# Editing a nanobody against a PepSY domain-containing protein

The target was a PepSY domain-containing protein from Bradyrhizobium sp.

Target sequence: MAGDSAESSKASEQEALQVEIDRFKTASISLREALSIAQERQAGSRAVDAGFDGETGAPTYQVRMVKGNRLWETTIDALTGNTIKTAVVSSLDDLEAHDRELLVRLRNVRPELLDGIAVAERATGGKAISAGLMVDKGRLQFVIVCVDGNDLKQVLLEPPAAAAGVKR

Starting nanobody, numbered sequentially along the chain: QVQLQESGGGLVQPGGSLRLSCAASGTASRRYFLGWYRQAPGKERELVASIHYNGGPYYAESVEGRFTISRDNVKNTLYLQMNSLKPEDTAMYYCRDDPRFSWGQGTQVTVSS

Predicted complex (target, then binder):
């Protein structure tokens, strides 16, 4: 029988991470499926963020999409695929200039976040738990976090055809 | 859902140090990326430092070697240790939970003699 060690706070952090990973593994719906479900409900939308949430009761996916002049969030039950709620997060006019520029760069990129997830899952052998956008060194990146066994692996993907041009 | 609260700014002499803190509340499982940005008067916000899950930190060239970003996942808190401060570091500093399009209210750092 092993006693407690001086590393109990690190063990607590590792346990919390493992709980989230274990809850994600119970999901019947993948992150890719959740994005597809959310986008089908909002034709013409484009996904900009998605992630698993196992902390607040039943496990869900939260998917953020741009459609029209609005940023939307759809919450999807990770066990059934049912839409729990869809809500406006903000008008795009209310975003800081940094965020608006990120979305402008996304318009000049052909791959969807779903495509980035597929690449990341193949590269890691894992299953994506979150996906989003960032700018790294002036370039738009897809950022995918995958679960592989008990580990989280991050993949940065620069989608092709990122162009800087905008109308005057 | 996520709320960000910056603190630790103030007035400091050139060469001095400050430590900024950003407390995040809300859904903790979503903090895969956290970053510090700054905005000087009349300029746009720029990335200063960020920290990635399982990756090393990133620093803007202008602060590398002087600033250190770190995080405490138990407390859901992001830190920026700023040493050897220069007048050019004067700005409002914001933390951000990329990619959630969320910003804190900011904390002012002023470096003057």
């Amino acid at each position: 029988m092993a006693g407690d060690s001086a590393e109990s706070s690190k063990a607590s952090e590792q346990e919390a991470l493992q709980v989230e990973i274990d809850r994600f593994k119970t999901a019947s719906i993948s992150l890719r499926e959740a994005l597809s479900i959310a986008q089908e409900r909002q034709a013409g939308s484009r996904a900009v963020d998605a992630g698993f949430d196992g902390e607040t009761g039943a496990p869900t996916y939260q998917v953020r999409m741009v459609k029209g002049n609005r940023l939307w969030e759809t919450t999807i039950d990770a066990l059934t695929g049912n839409t729990i709620k869809t809500a406006v997060v903000s008008s795009l006019d209310d975003l800081e200039a940094h965020d608006r520029e990120l979305l402008v760069r996304l318009r000049n990129v052909r791959p969807e976040l779903l495509d980035g997830i597929a690449v990341a899952e193949r590269a890691t052998g894992g299953k994506a738990i979150s996906a989003g956008l960032m700018v790294d060194k002036g370039r738009l990146q897809f950022v995918i976090v995958c679960v592989d066994g008990n580990d989280l692996k991050q993949v940065l993907l620069e989608p092709p055809a990122a162009a800087a041009g905008v109308k005057r | 859902q996520v709320q960000l609260q910056e603190s630790g700014g103030g007035l400091v002499q050139p060469g001095g140090s400050l430590r900024l803190s950003c407390a995040a509340s809300g859904t903790a499982s979503r903090r895969y990326f956290l970053g510090w940005y700054r905005q000087a008067p009349g300029k746009e916000r720029e990335l200063v430092a960020s920290i990635h899950y399982n990756g090393g930190p990133y620093y803007a060239e202008s602060v590398e070697g002087r600033f250190t970003i770190s995080r405490d996942n138990v407390k859901n808190t992001l830190y920026l240790q700023m040493n050897s401060l220069k007048p050019e570091d004067t700005a409002m500093y914001y933390c951000r939970d990329d990619p959630r399009f969320s910003w804190g209210q900011g904390t002012q750092v002023t470096v003057s003699s």

All structures and effects on binding described here were computed by a predictive model, and none was measured in a laboratory.

1. Phenylalanine in place of the binder's Tyr53 and lysine in place of Tyr58, both in CDR2, were predicted to be tolerated, without gain. Phe53 lay against target Leu17 and Leu152 as tyrosine had, suggesting that the hydroxyl was dispensable, while position 58 remained peripheral. The starting nanobody stayed the parent sequence.

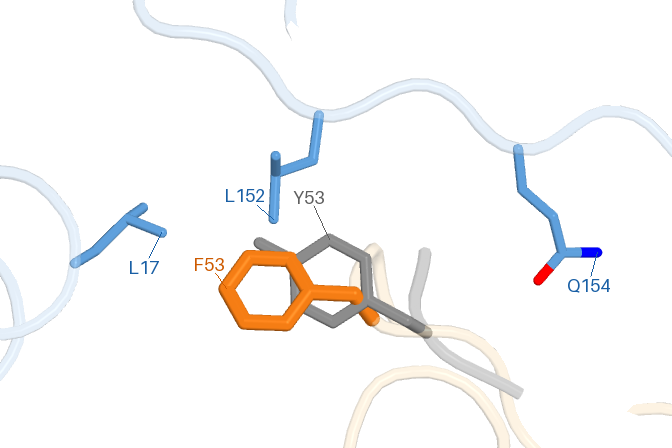
Phenylalanine (orange) in place of Tyr53 (gray), with target Leu17, Leu152 and Gln154 (blue). Throughout, dashed lines are the polar contacts of just the one model drawn; the discussion ignores those that don't recur across predictions.

2. Glutamate in place of Asp98 and methionine in place of Phe101, both in CDR3, gave a better predicted binder, which became the parent sequence. Flexible, nonpolar Met101 kept the ring's contacts with target Val48, Leu71, Asp99 and Leu102, though not Leu103. Glu98 grazed target Leu133 and Met134, where the shorter aspartate had made no lasting contact. Neither change clearly explained the gain.

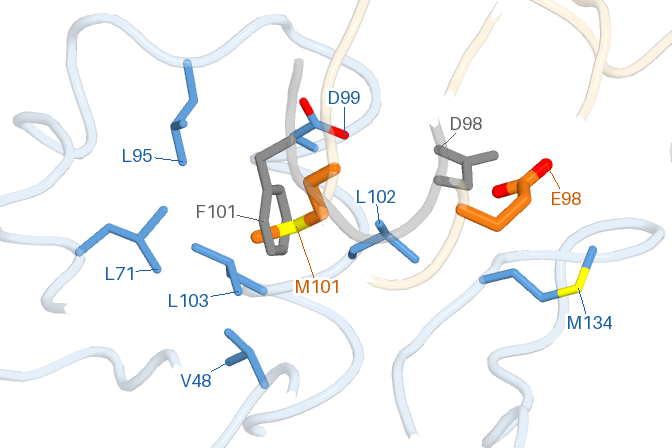
Methionine in place of Phe101 and glutamate in place of Asp98, with target Val48, Leu71, Leu102 and Met134.

3. With leucine in place of Tyr32 in CDR1 and phenylalanine in place of Tyr53, predicted affinity was lower. Tyr32 had covered target Ile129, Val145 and Leu152, and Tyr53 had met target Glu13, Leu17 and Leu152. The mutant could not be placed reliably on the target, leaving the cause unclear.

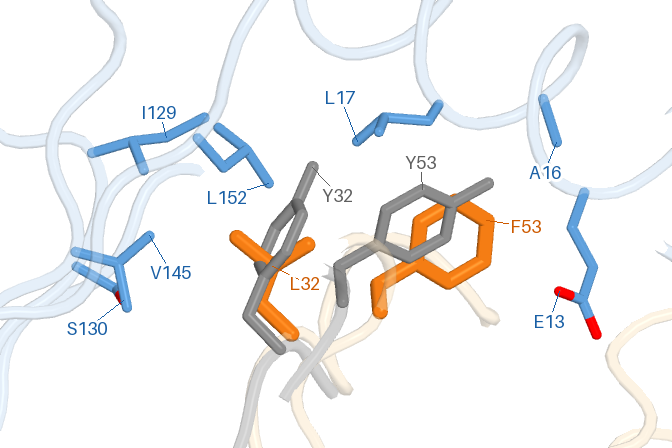
Leucine in place of Tyr32 and phenylalanine in place of Tyr53, with target Leu17, Ile129, Val145 and Leu152.

4. Tyrosine in place of Phe33 in CDR1 and lysine in place of Arg100 in CDR3 made a poorer predicted binder. Arginine's salt bridges to target Asp49 and Glu73 gave way to a hydrogen bond from lysine to target Gln62. Tyr33 kept target Met134 but lost Val143 and Gln154. Either loss could have been responsible.

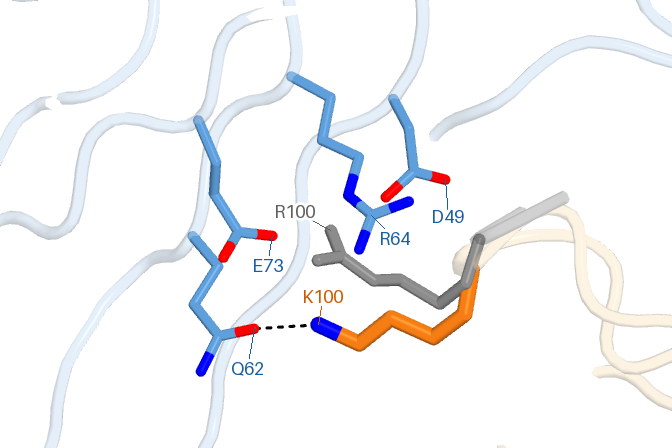
Lysine in place of Arg100, with target Asp49, Gln62, Arg64 and Glu73.

5. Threonine in place of Pro99 in CDR3 was predicted to be advantageous and was carried forward. Proline had only skimmed the surface, whereas threonine rested against target Val143, and binder Arg31 gained a salt bridge to target Glu13. A small branched residue with a freer backbone probably fitted this target strand better.

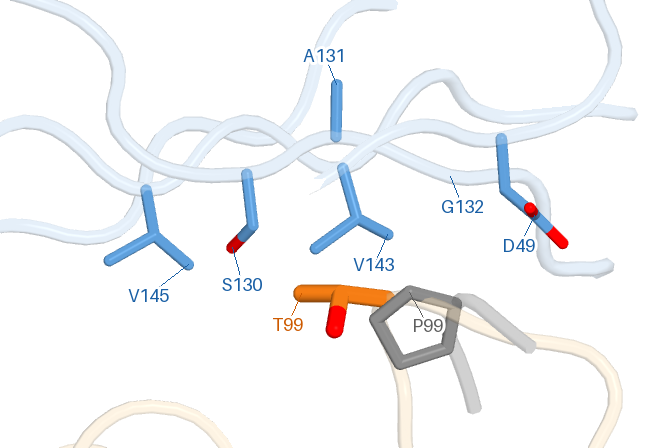
Threonine in place of Pro99, with target Ala131, Gly132 and Val143.

6. The next mutant combined threonine in place of Ala28, leucine in place of both Tyr32 and Phe33, and lysine in place of Tyr58. Predicted affinity was higher, and it became the parent sequence. In a shifted pose, CDR1 hydrogen-bonded to target Glu20 through Thr27 and the Thr28 backbone. Position 32 moved from target Leu17 to Val145 and Gln154, while binder Leu33 and Lys58 made little or no contact. No single edit could be credited.

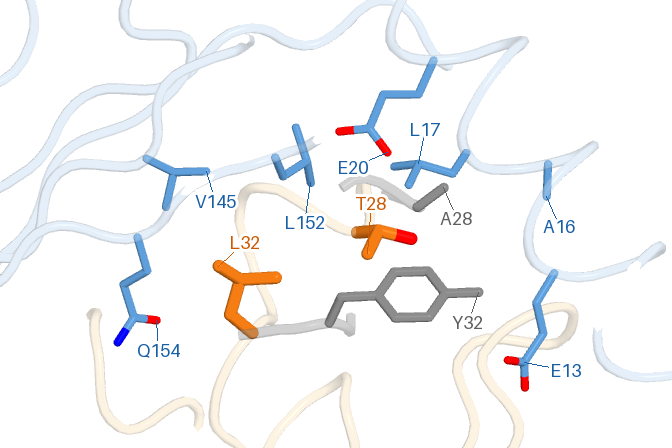
Leucine in place of Tyr32 and threonine in place of Ala28, with target Glu20, Val145 and Gln154.

7. Aspartate in place of Gly26, arginine in place of Leu32, tryptophan in place of Tyr53 and tyrosine in place of Thr99 were together predicted to be severely damaging. The binder shifted, position 26 lost its backbone hydrogen bond to target Glu55, and charged Arg32 abandoned leucine's packing. Tyr99 lay along target Asp49 to Gly51, giving up threonine's contact with target Val143 and its backbone pairing with Leu133.

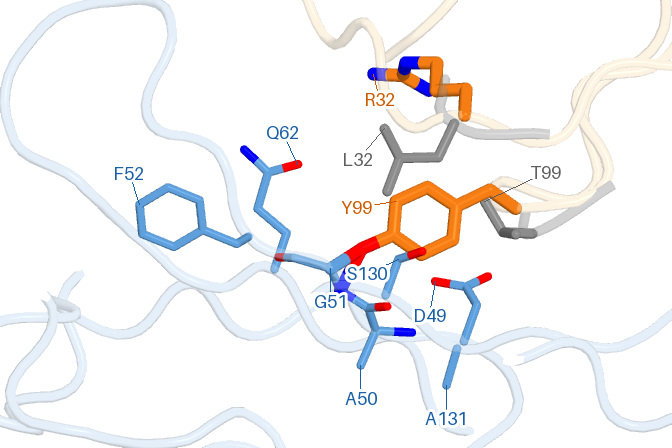
Tyrosine in place of Thr99 and arginine in place of Leu32, with target Asp49 to Phe52 and the old binder overlaid on the new pose.

8. Phenylalanine in place of Leu32, serine in place of His52, lysine in place of Arg96 and tyrosine in place of Met101 produced a far poorer predicted binder. As the pose moved, Ser52 lost histidine's hydrogen bond to target Gln154, and Tyr101 lost methionine's contacts with target Leu71, Leu95 and Leu103. These losses may have outweighed broader packing by Phe32. Lys96 preserved the salt bridge to target Asp99.

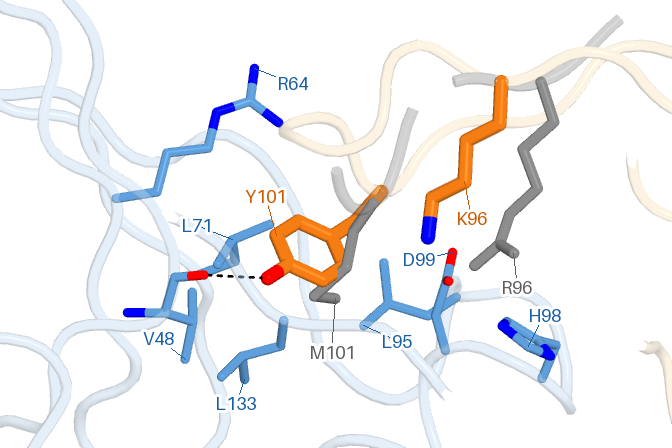
Tyrosine in place of Met101 and lysine in place of Arg96, with target Val48, Leu71, Leu95 and Asp99.

9. With serine in place of Leu32 and glutamine in place of Arg100, predicted affinity was much lower. Small, polar Ser32 no longer reached target Val145 or Gln154. Neutral Gln100 settled against target Arg64 in a shifted pose, without the salt bridge to target Asp49. Lost packing and lost charge pairing were both plausible causes.

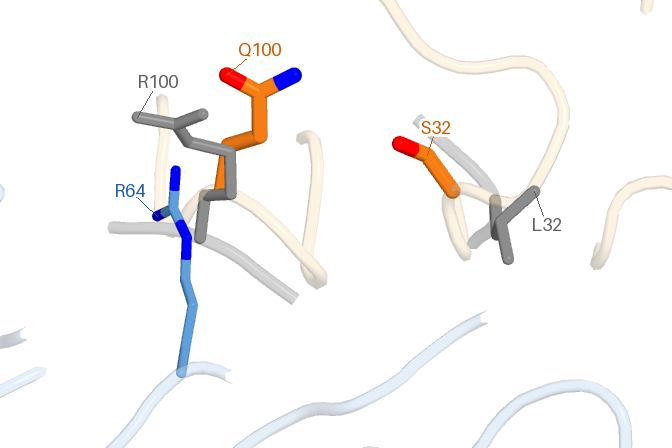
Glutamine in place of Arg100 and serine in place of Leu32, with target Arg64 and the old binder overlaid on the new pose.

10. Leucine in place of His52 in CDR2 yielded a better predicted binder and the new parent sequence. Histidine had hydrogen-bonded to target Gln154, whereas leucine nestled against target Val145, Lys153 and Gln154. The pose adjusted, bringing the binder's Thr28 backbone into a hydrogen bond with target Glu55. The strand surface apparently suited a nonpolar side chain of leucine's size.

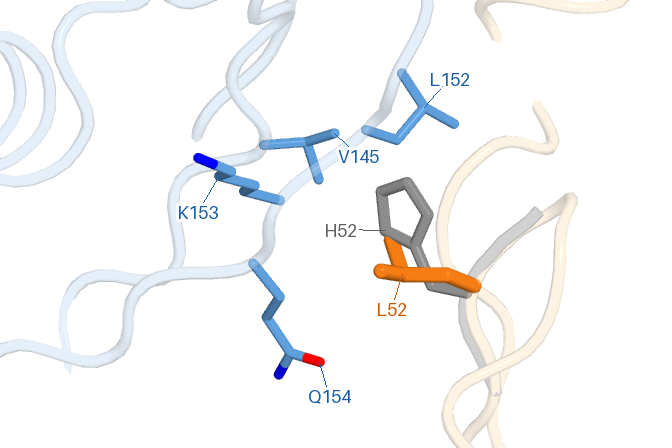
Leucine in place of His52, with target Val145, Lys153 and Gln154 and the old binder overlaid on the new pose.

11. Aspartate in place of Asn54 in CDR2 left predicted affinity about the same and was not kept. Both residues touched target Leu17 and Leu152. A hydrogen bond to target Asp151 became a close approach of negative charges, perhaps offset by a new hydrogen bond to the target's Leu152 backbone.

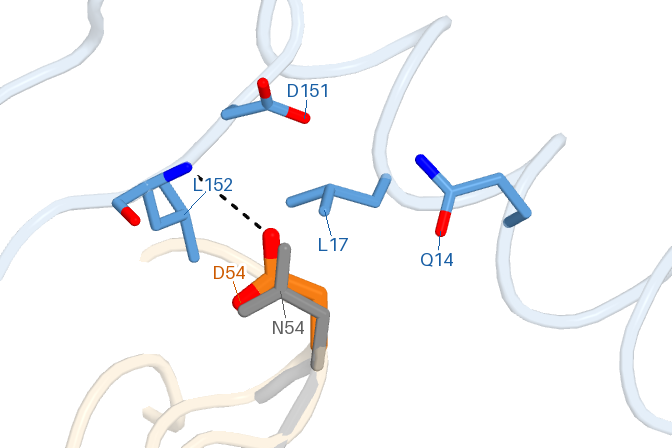
Aspartate in place of Asn54, with target Leu17, Asp151 and Leu152.

12. Valine in place of Leu52 and tryptophan in place of Thr99 were predicted to be very damaging. Of leucine's partners, the shorter valine retained only target Gln154. Threonine had fitted against target Ser130, Ala131 and Val143, but tryptophan merely brushed target Asp49 and Ser130, possibly being too bulky for that space.

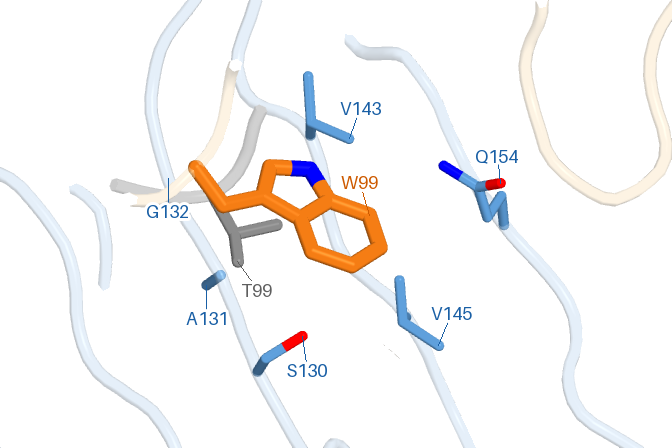
Tryptophan in place of Thr99, with target Ser130, Ala131 and Val143.

13. Threonine in place of Leu52, alone, made a far poorer predicted binder. It hydrogen-bonded to target Gln154, as histidine had, but lost leucine's packing across target Val145, Lys153 and Gln154. This suggested that nonpolar coverage mattered more here than a polar link.

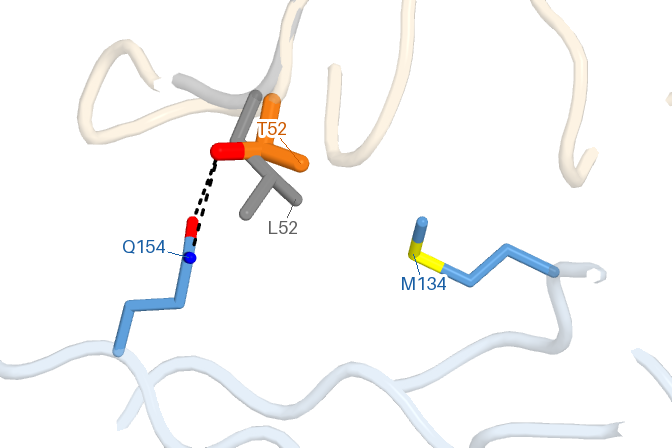
Threonine in place of Leu52, with target Met134 and Gln154 and the old binder overlaid on the new pose.

14. Histidine in place of Thr27, asparagine in place of Thr28, tryptophan in place of Tyr53 and tyrosine in place of Lys58 lowered predicted affinity. His27 lost close contact with target Asp53 and Glu55. Asn28 kept the backbone hydrogen bond to target Glu55 but lost the side-chain one, along with packing against target Glu20. Contacts at positions 53 and 58 changed little, making CDR1 the likelier cause.

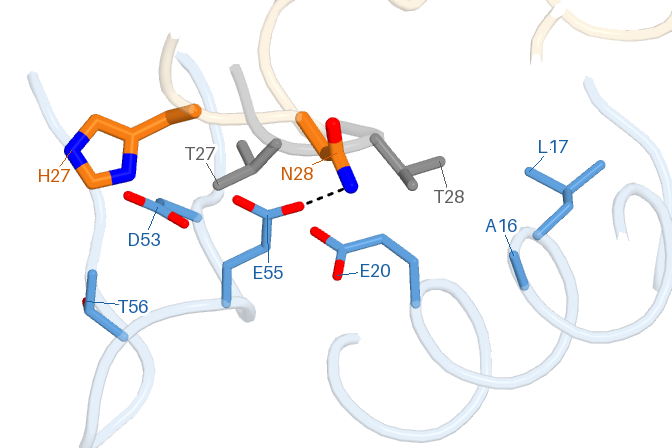
Asparagine in place of Thr28 and histidine in place of Thr27, with target Glu20, Asp53 and Glu55.

15. A mutant with histidine in place of Tyr53 and tyrosine in place of Arg96 had much lower predicted affinity. His53 still touched target Leu17, and Tyr96 still hydrogen-bonded to the target's Leu133 backbone, so local contacts did not explain the drop. Farther away, binder Ser29 lost its hydrogen bond to target Glu20.

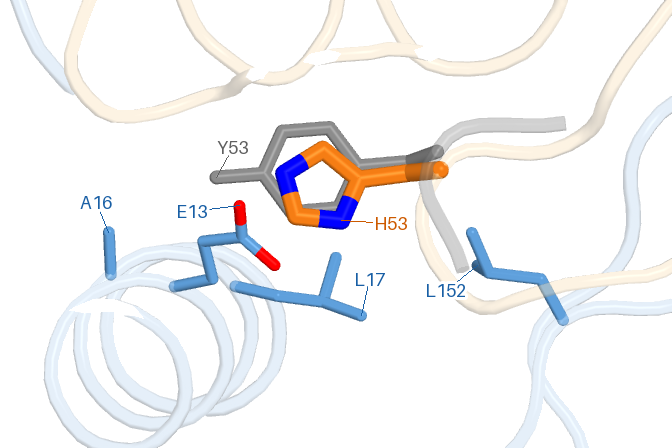
Histidine in place of Tyr53, with target Glu13, Leu17 and Leu152.

16. Glutamine in place of Thr28, tyrosine in place of Leu52, methionine in place of Arg96 and lysine in place of Met101 were predicted to be highly damaging. The nanobody adopted a different pose, with Gln28 at target Asp49, Tyr52 at target Ala16, Lys101 at target Leu152 and Met96 unengaged. A charge at position 101 may have been ill suited to the largely nonpolar patch that methionine had occupied.

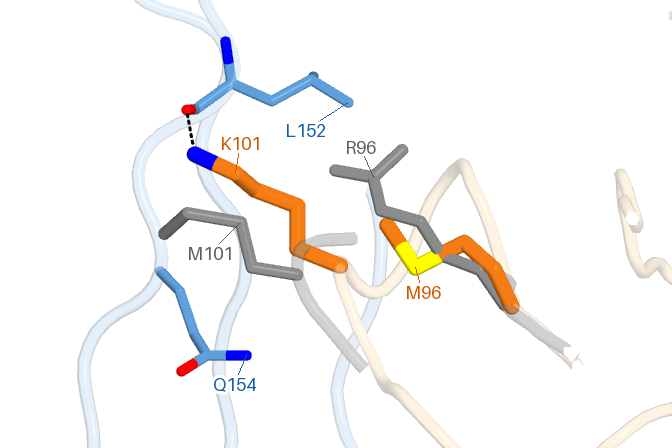
Lysine in place of Met101 and methionine in place of Arg96, with target Leu152 and Gln154 and the old binder overlaid on the new pose.

The best design was mutant 10, carrying Thr28, Leu32, Leu33, Leu52, Lys58, Glu98, Thr99 and Met101. It was a far better predicted binder than the starting nanobody, with a confidently modelled interface.

Final sequence: QVQLQESGGGLVQPGGSLRLSCAASGTTSRRLLLGWYRQAPGKERELVASILYNGGPKYAESVEGRFTISRDNVKNTLYLQMNSLKPEDTAMYYCRDETRMSWGQGTQVTVSS

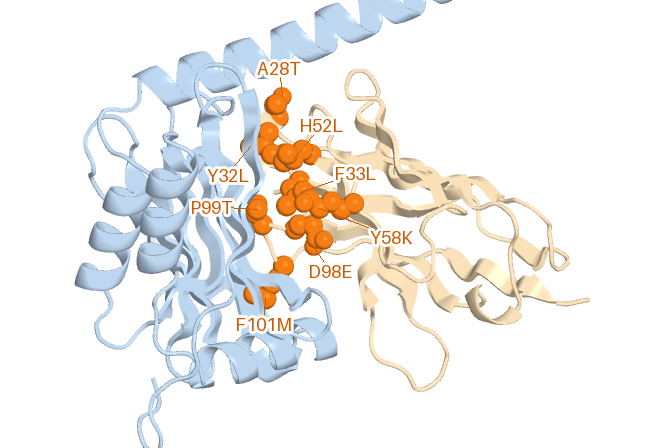
The final complex, with the target pale blue, the binder pale orange and side chains that differ from the start as orange spheres.

The predictions most clearly favored leucine at binder position 52, against target Val145, Lys153 and Gln154, and threonine at 99, against target Ser130, Ala131 and Val143. Each was supported by a single edit. Combined edits pointed less firmly to threonines at 27 and 28 beside target Glu20, Asp53 and Glu55, and to arginine at 100 paired with target Asp49. They also suggested methionine at 101 on target Val48, Leu71 and Leu102, and leucines at 32 and 33 near target Val145, although Leu32 appeared in a poorer mutant too.

Phenylalanine at 53 and aspartate at 54 could be tolerated. The predictions disfavored short or polar residues at 52 and, in combined edits, large aromatics at 99, charged or small polar residues at 32, tyrosine or lysine at 101, and replacement of the binder's Arg96 or Arg100.